Scientist: The target is a putative transcriptional regulator from Acidilobales, possibly just one domain of it: MSREGKISKAMARLIKNVTVHTLWIYVLAILARGSTYPYQVKKKIKDTFHFNPPTVTLYTVMYRLEKEGLIRKTENGSYEITEDGKIALKNASDTLKQLSETLDHI

The starting nanobody is: DVQLVESGGGLVQPGGSLRLSCAASGFTSSILMEGWFRQAPGKEREFIGAIVVKDGRTFYEVSEKGRFTISRDNSKNTLYLQMNSLRPEDTAVYYCAAAKEDGGYDTEEYWGQGTLVTVSS

Predicted complex (target, then binder):
């Protein structure tokens, strides 16, 4: 029985909640690899994490990340991650690892 | 709980100008970002640009050539797209979209139904 043909509603909700609804993590991950223009961030998330963030949502999240000092705009209009952004990314990664490991040992 | 309605589309000759409107209604107080998109027949929906509602900062697609200008009248909750020097390849259905923010990084995105622009001699 194929997984592609049948995903439970609960599993579909989980996927959405850890991708589009936590988009800020994946923006930080892309920018941690190098300064990137906003239109390229969308493509790189799709290519790396296999979901396609809505465009207005992506710009809203990037605006919010900038206002919180987790990313900054460079002189040429691309964005780069800040030191605070790198800390937030690491904390998010550690949080997800801890949850996953706890689930594995119930 | 937000409705978006585009208007102002129609038939225009090459080289002409057109201003599109997008009226927002309903529970609009948490809209942070609004944007314009278009979709030509047989093509993917294309981002044109966006505006931050409260501070007016605009973002345009990198390939945008200054022919299109985004503005907003906050007293009317209406987004505008001024299109100048129109070309036949600008023929598309034009859409507006809005993102509400709930004080975190959760956003909810709303779309209008679109308005058709035809540029033809």
């Amino acid at each position: 029985m194929s997984r592609e043909g049948k995903i439970s509603k609960a599993m579909a909700r989980l996927i959405k909640n850890v991708t589009v609804h936590t988009l800020w993590i994946y923006v930080l991950a892309i920018l941690a690899r190098g300064s990137t223009y906003p239109y390229q961030v969308k493509k790189k998330i799709k290519d790396t994490f296999h979901f396609n963030p809505p465009t207005v949502t992506l710009y809203t999240v990037m605006y919010r990340l900038e206002k919180e000092g987790l990313i900054r705009k460079t002189e040429n209009g691309s964005y780069e991650i800040t030191e605070d952004g790198k800390i937030a990314l690491k904390n998010a990664s550690d949080t997800l690892k801890q949850l996953s490991e706890t689930l594995d040992h119930i | 709980d937000v409705q978006l309605v585009e208007s102002g589309g129609g038939l225009v000759q090459p080289g002409g100008s057109l201003r599109l409107s997008c009226a927002a209604s309903g529970f609009t107080s948490s809209i942070l970002m609004e944007g314009w998109f278009r979709q030509a027949p047989g093509k993917e929906r294309e981002f044109i640009g966006a505006i931050v509602v409260k501070d007016g900062r605009t973002f345009y697609e990198v390939s945008e050539k200054g022919r299109f200008t985004i503005s907003r009248d906050n007293s009317k909750n209406t987004l505008y797209l001024q299109m100048n020097s129109l070309r036949p390849e600008d023929t598309a259905v034009y859409y507006c979209a809005a993102a509400k923010e709930d004080g975190g990084y959760d956003t909810e995105e709303y779309w209008g139904q679109g308005t058709l622009v035809t540029v033809s001699s």

How does it sit?

Colleague: All structures and binding outcomes here are computed predictions, not measurements. Numbering is sequential along each chain, with no antibody scheme.

The nanobody covers a mostly helical surface. Its framework residues Phe37 and Phe47 meet target Thr55, while Leu32 and Met33 in CDR1 lie against target Thr60 and Tyr63. In CDR2, Arg57 pairs with target Glu66. CDR3 reaches from target Val56 to Glu68.

Scientist: Take G104E in CDR3, where the glycine only grazes target Arg64. Is predicted binding up, down or flat?

Colleague: Up, making this the current lead. Glu104 has no stable target contact, but binder Glu101 now meets target Thr60, and binder Glu109 hydrogen-bonds to the backbone of target Thr57. The benefit may be indirect, through loop positioning.

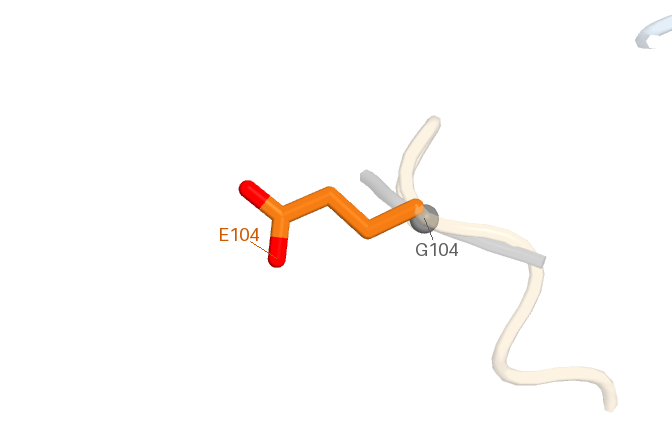
G104E is shown with old in gray and new in orange; target residues, blue in close-ups, are too distant to appear. The close-ups each come from a single predicted structure, whose polar contacts are dashed; the text follows the consensus of the predictions, so the two can differ.

Scientist: Binder Thr107 rests on target Thr60. Does T107N damage binding?

Colleague: It does; predicted binding suffers badly. Asn107 meets target Thr57 instead, and CDR3 loses its salt bridge to target Arg64 and hydrogen bond to target Glu68. Threonine's branched shape may help seat the loop.

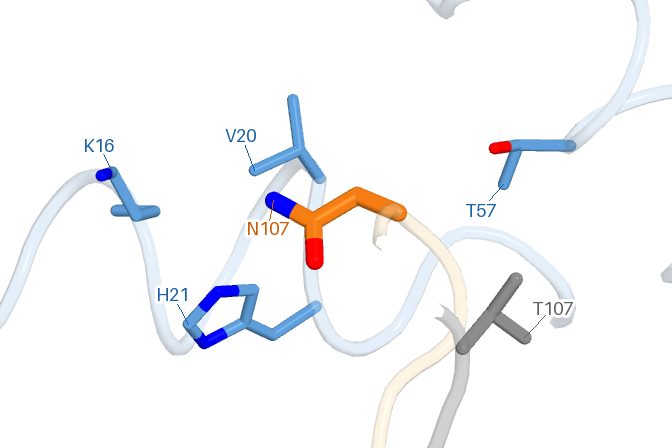
T107N appears with target Lys16, Val20, His21 and Thr57, the old binder overlaid on the new pose.

Scientist: Binder Tyr105 lies against target Trp24, Arg64, Leu65 and Glu68, hydrogen-bonding to that glutamate. Y105N and the current lead bind about equally: true or false?

Colleague: False; the candidate is predicted to bind worse. Asn105 merely brushes target His21, probably being too small to replace the ring.

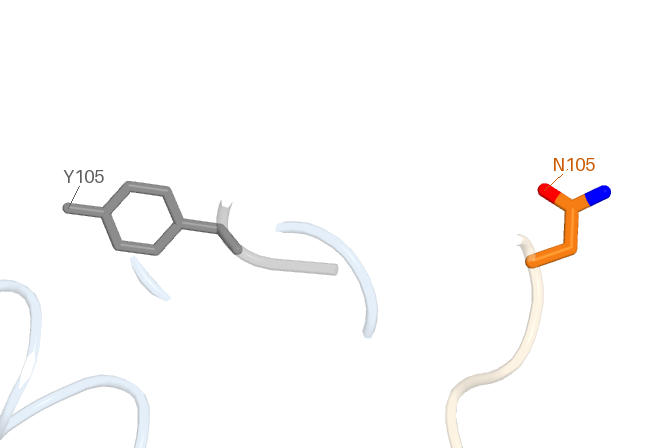
Y105N is shown with the old binder overlaid on the new pose.

Scientist: In the current lead, binder Ala99 touches target Val56. Which way does A99P move binding?

Colleague: Down, in the prediction. Proline keeps that contact, but binder Glu101 loses its salt bridge to target Arg64. A constrained backbone may misplace CDR3.

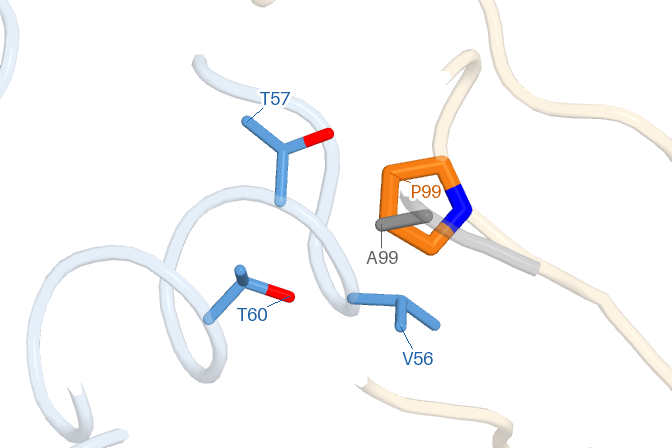
A99P appears with target Val56, Thr57 and Thr60.

Scientist: Consider G35F+K54A+T107I. Gly35 in CDR1 grazes target Val56, Lys54 in CDR2 has no lasting contact, and Thr107 meets target Thr60. Is binding harmed?

Colleague: No; predicted binding improves, and this becomes the current lead. Phe35 covers target Val56 and Tyr59, Ala54 brushes target Tyr63, and Ile107 spans target Thr57 and Thr60. Added hydrophobic packing plausibly outweighs a lost hydrogen bond to target Tyr63, though no single mutation can take the credit.

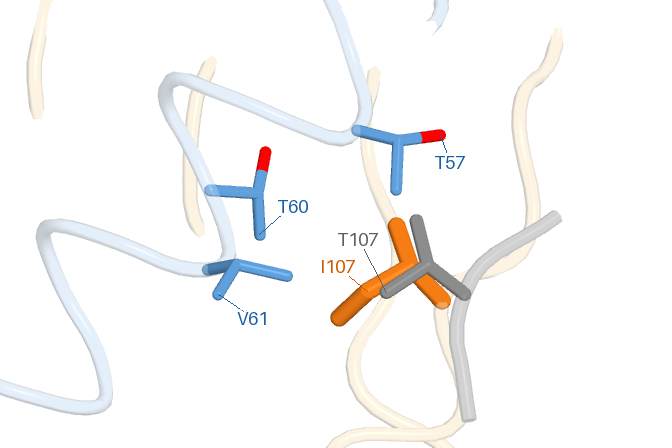
T107I appears with target Thr57, Thr60 and Val61.

Scientist: In CDR3, Ala97 skims target Val56, Tyr105 fills the patch by target Trp24, and Glu109 touches target Val56 and hydrogen-bonds to target Thr57. Does A97I+Y105E+E109G match the current lead?

Colleague: No; it is predicted to bind far worse. Ile97 still only skims target Val56, Glu105 hardly reaches target Thr57, and Gly109 has no steady partner. Removing two anchors together probably explains it.

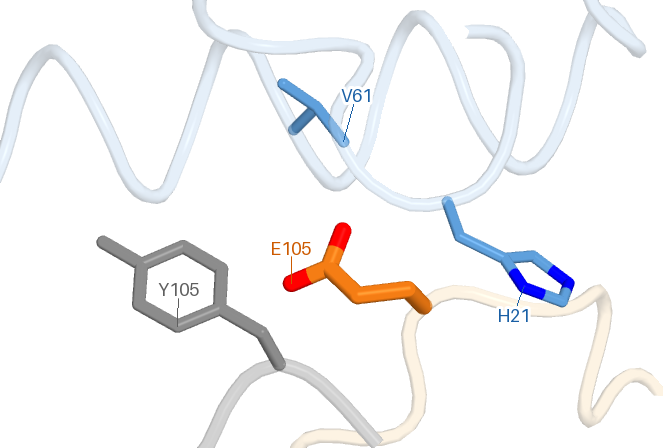
Y105E appears with target His21 and Val61, the old binder overlaid on the new pose.

Scientist: Y105H puts a different ring where tyrosine meets that patch. Up, down or flat?

Colleague: Predicted binding goes down. His105 keeps only a faint contact with target Arg64. Aromaticity alone seems insufficient without tyrosine's reach and hydroxyl.

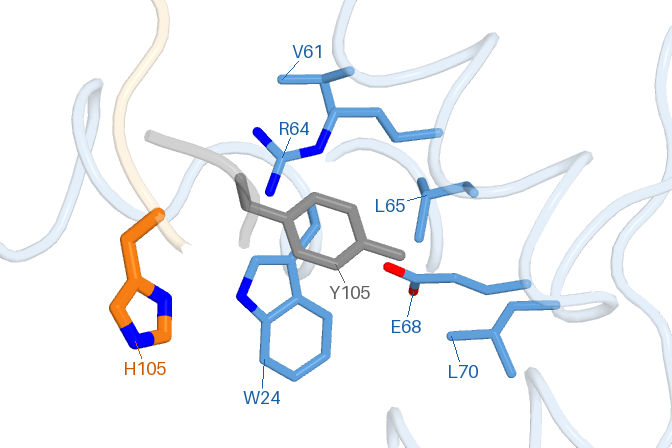
Y105H appears with target Trp24, Arg64, Leu65 and Glu68.

Scientist: Binder Arg57 pairs with target Glu66 and hydrogen-bonds to target Tyr79. Binder Ala99 now touches target Thr60, and Ile107 meets target Thr57 and Thr60. Does R57Y+A99W+I107Q hurt?

Colleague: It does; modelled binding weakens. Tyr57 trades those polar links for contact with target Tyr63, and Gln107 only brushes target His21. Trp99 spreads across target Val56, Thr57, Thr60 and Arg64, but the pose shifts and some CDR1 and framework contacts disappear. Its bulk may displace the binder, although the mutations' effects cannot be separated.

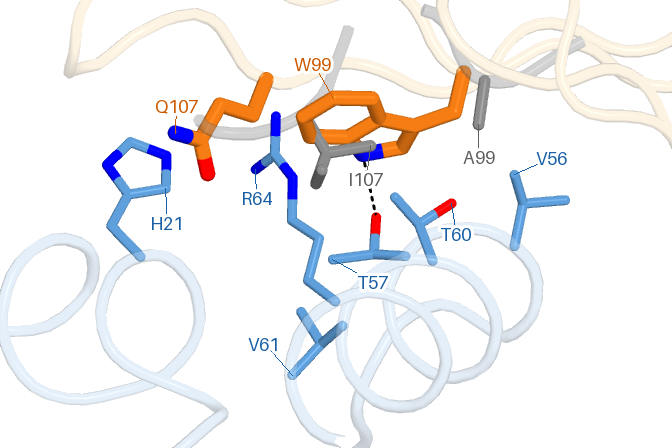
A99W+I107Q appears with target His21, Val56, Thr57, Thr60, Val61 and Arg64.

Scientist: Binder Gly103 makes a backbone hydrogen bond to target Arg64. G103S leaves binding about equal: true or false?

Colleague: False; predicted binding is worse. Ser103 loses that bond and finds no stable replacement. The loop may need a backbone shape that glycine adopts more easily.

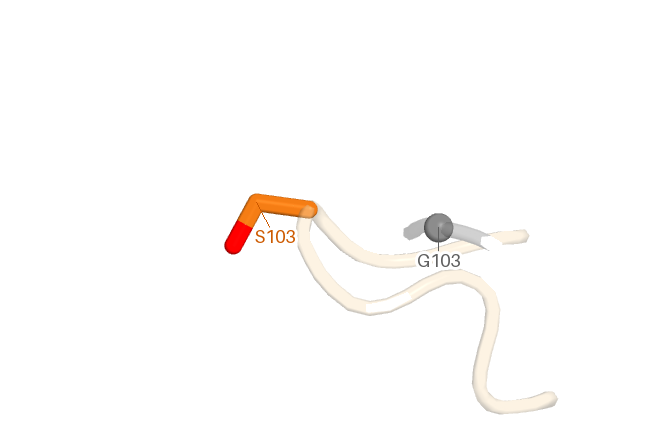
G103S is shown with the old binder overlaid on the new pose.

Scientist: Binder Phe35 covers target Val56 and Tyr59, Val52 meets target Tyr63, and Arg57 holds target Glu66 and Tyr79. Where does F35I+V52P+R57K take binding?

Colleague: Far down, by prediction. Ile35 retains only target Val56, Pro52 still meets target Tyr63, and Lys57 has no lasting partner. Positive charge alone apparently cannot reproduce arginine's contacts, though the lost ring or the proline could also drive the decline.

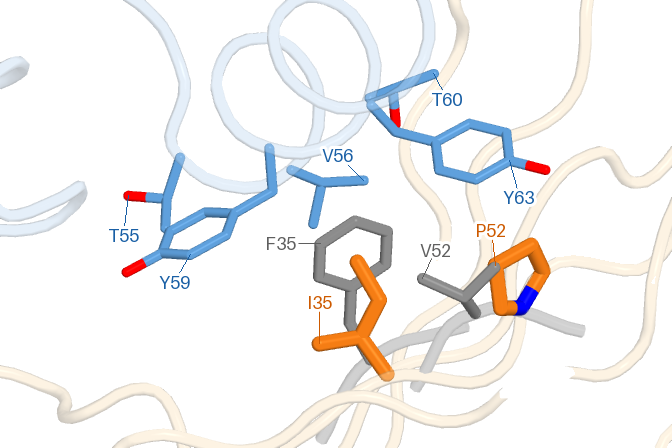
F35I+V52P appears with target Thr55, Val56, Tyr59, Thr60 and Tyr63.

Scientist: G103N replaces the glycine whose backbone bonds to target Arg64. Is that damaging?

Colleague: Yes; computed binding suffers greatly. The bond disappears, as do some CDR1 and framework contacts with target Thr55, Tyr59 and Thr60. Together with serine, this suggests that the turn tolerates side chains poorly.

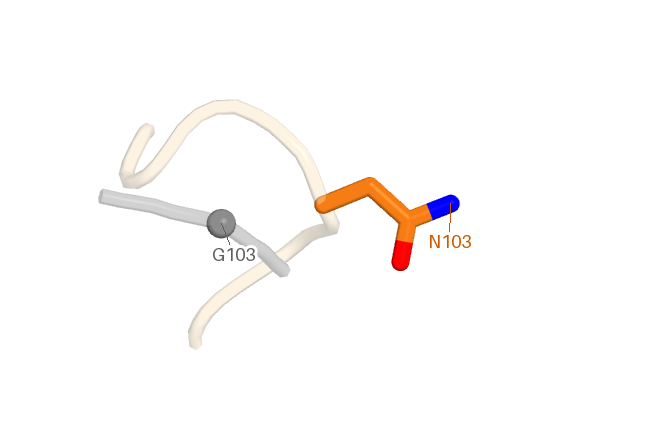
G103N is shown with the old binder overlaid on the new pose.

Scientist: Binder Ala97 scarcely reaches target Val56. Is A97W about equal to the current lead?

Colleague: No; it is expected to bind worse. Trp97 does settle against target Val56, but binder Leu32 loses target Thr60. The large ring may disturb packing elsewhere.

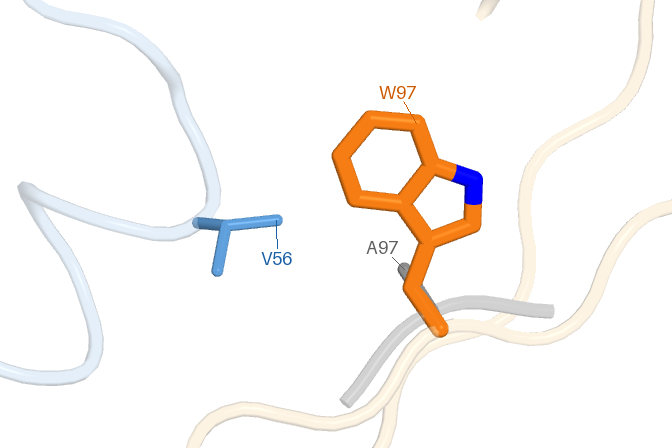
A97W appears beside target Val56.

Scientist: R57H+Y105V+E109A changes the binder residues holding target Glu66 and Tyr79, the Trp24 patch, and Val56 and Thr57, respectively. Up, down or flat?

Colleague: Down, as modelled. His57 finds a hydrogen bond and packing with target Lys73, while Val105 just grazes target His21 and Ala109 target Val56. The new partner probably cannot repay the lost anchors.

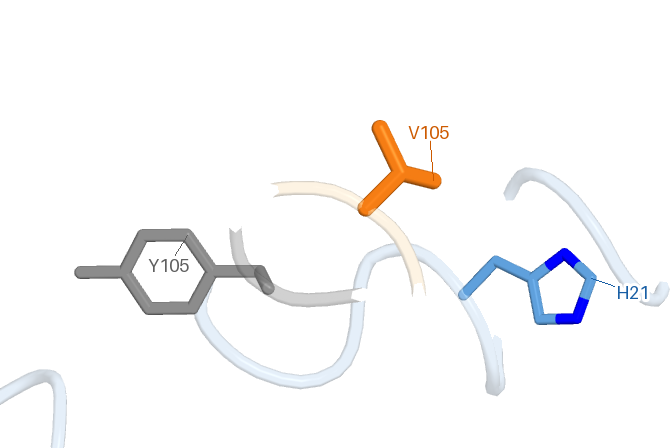
Y105V appears with target His21, the old binder overlaid on the new pose.

Scientist: Binder Ile107 sits against target Thr57 and Thr60. Does I107L cost anything?

Colleague: It does; predicted binding falls. Leucine keeps target Thr60 but swaps target Thr57 for Arg64. Branching next to the backbone, shared by threonine and isoleucine, may fit better here.

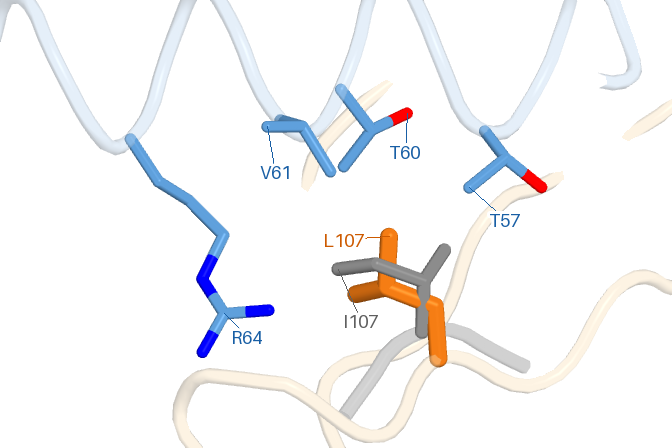
I107L appears with target Thr57, Thr60, Val61 and Arg64.

Scientist: Val52 in CDR2 leans on target Tyr63. V52Y binds about as well as the current lead: true or false?

Colleague: False; predicted binding is far worse. Tyr52 still meets target Tyr63 and binder Asp55 gains a salt bridge to target Lys67, but binder Phe47 loses target Thr55. The extra bulk may unseat the framework.

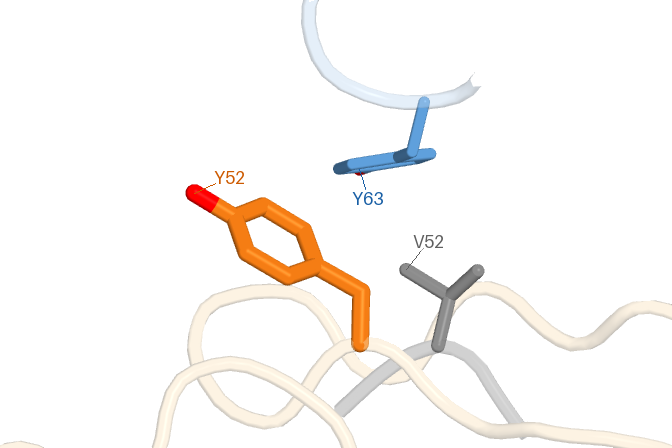
V52Y appears beside target Tyr63.

Scientist: Glu101 in CDR3 lies against target Arg64 and forms a salt bridge with it. After E101D, is binding up, down or flat?

Colleague: Up in the prediction, so this becomes the current lead. Asp101 makes the same contacts, which leaves the gain unexplained. Perhaps a shorter side chain gives up less flexibility on pairing.

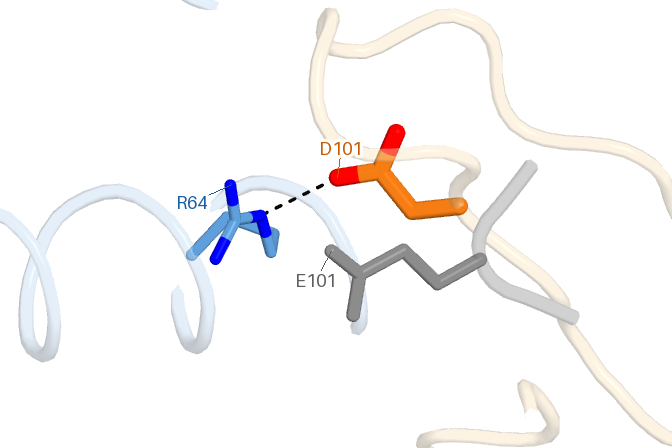
E101D appears beside target Arg64.

Scientist: Which candidate ranks best overall?

Colleague: The one carrying G35F+K54A+E101D+G104E+T107I: DVQLVESGGGLVQPGGSLRLSCAASGFTSSILMEFWFRQAPGKEREFIGAIVVADGRTFYEVSEKGRFTISRDNSKNTLYLQMNSLRPEDTAVYYCAAAKDDGEYDIEEYWGQGTLVTVSS

It is predicted to bind far better than the start, with a confidently modelled interface.

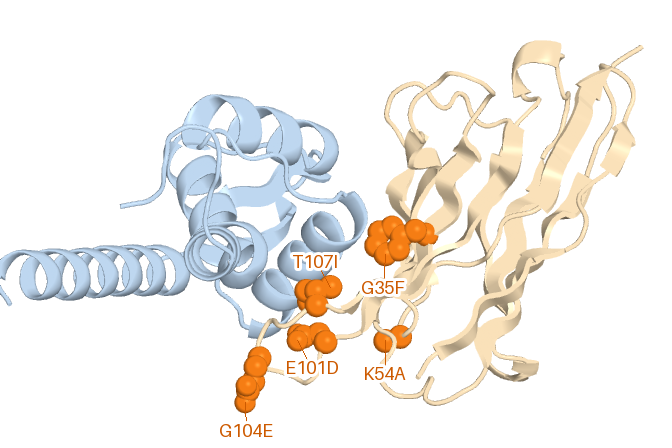
The final complex shows the target in pale blue and the binder in pale orange, with side chains that differ from the start as orange spheres.

Scientist: What does this target want from a binder?

Colleague: The predictions favor hydrophobic cover along target Thr55 to Tyr63. Binder phenylalanines 35, 37, 47 and 59 supply it, alongside Leu32, Met33, a compact Val52 and a branched Ile107, although Phe35 and Ile107 arrive together with Ala54.

Around that core, they favor precisely shaped polar partners: binder Arg57 for target Glu66 and Tyr79, Asp101 for target Arg64, Glu109 for target Thr57, and Tyr105 for target Glu68 and the patch beside Trp24. The evidence for Arg57 and Glu109 comes only from combined mutations.

Within CDR3, they favor glycine at 103, glutamate over glycine at 104, and alanines at 97 and 99. They argue against large rings at binder positions 52 and 97, proline at 99, asparagine or leucine at 107, and smaller substitutes for Tyr105.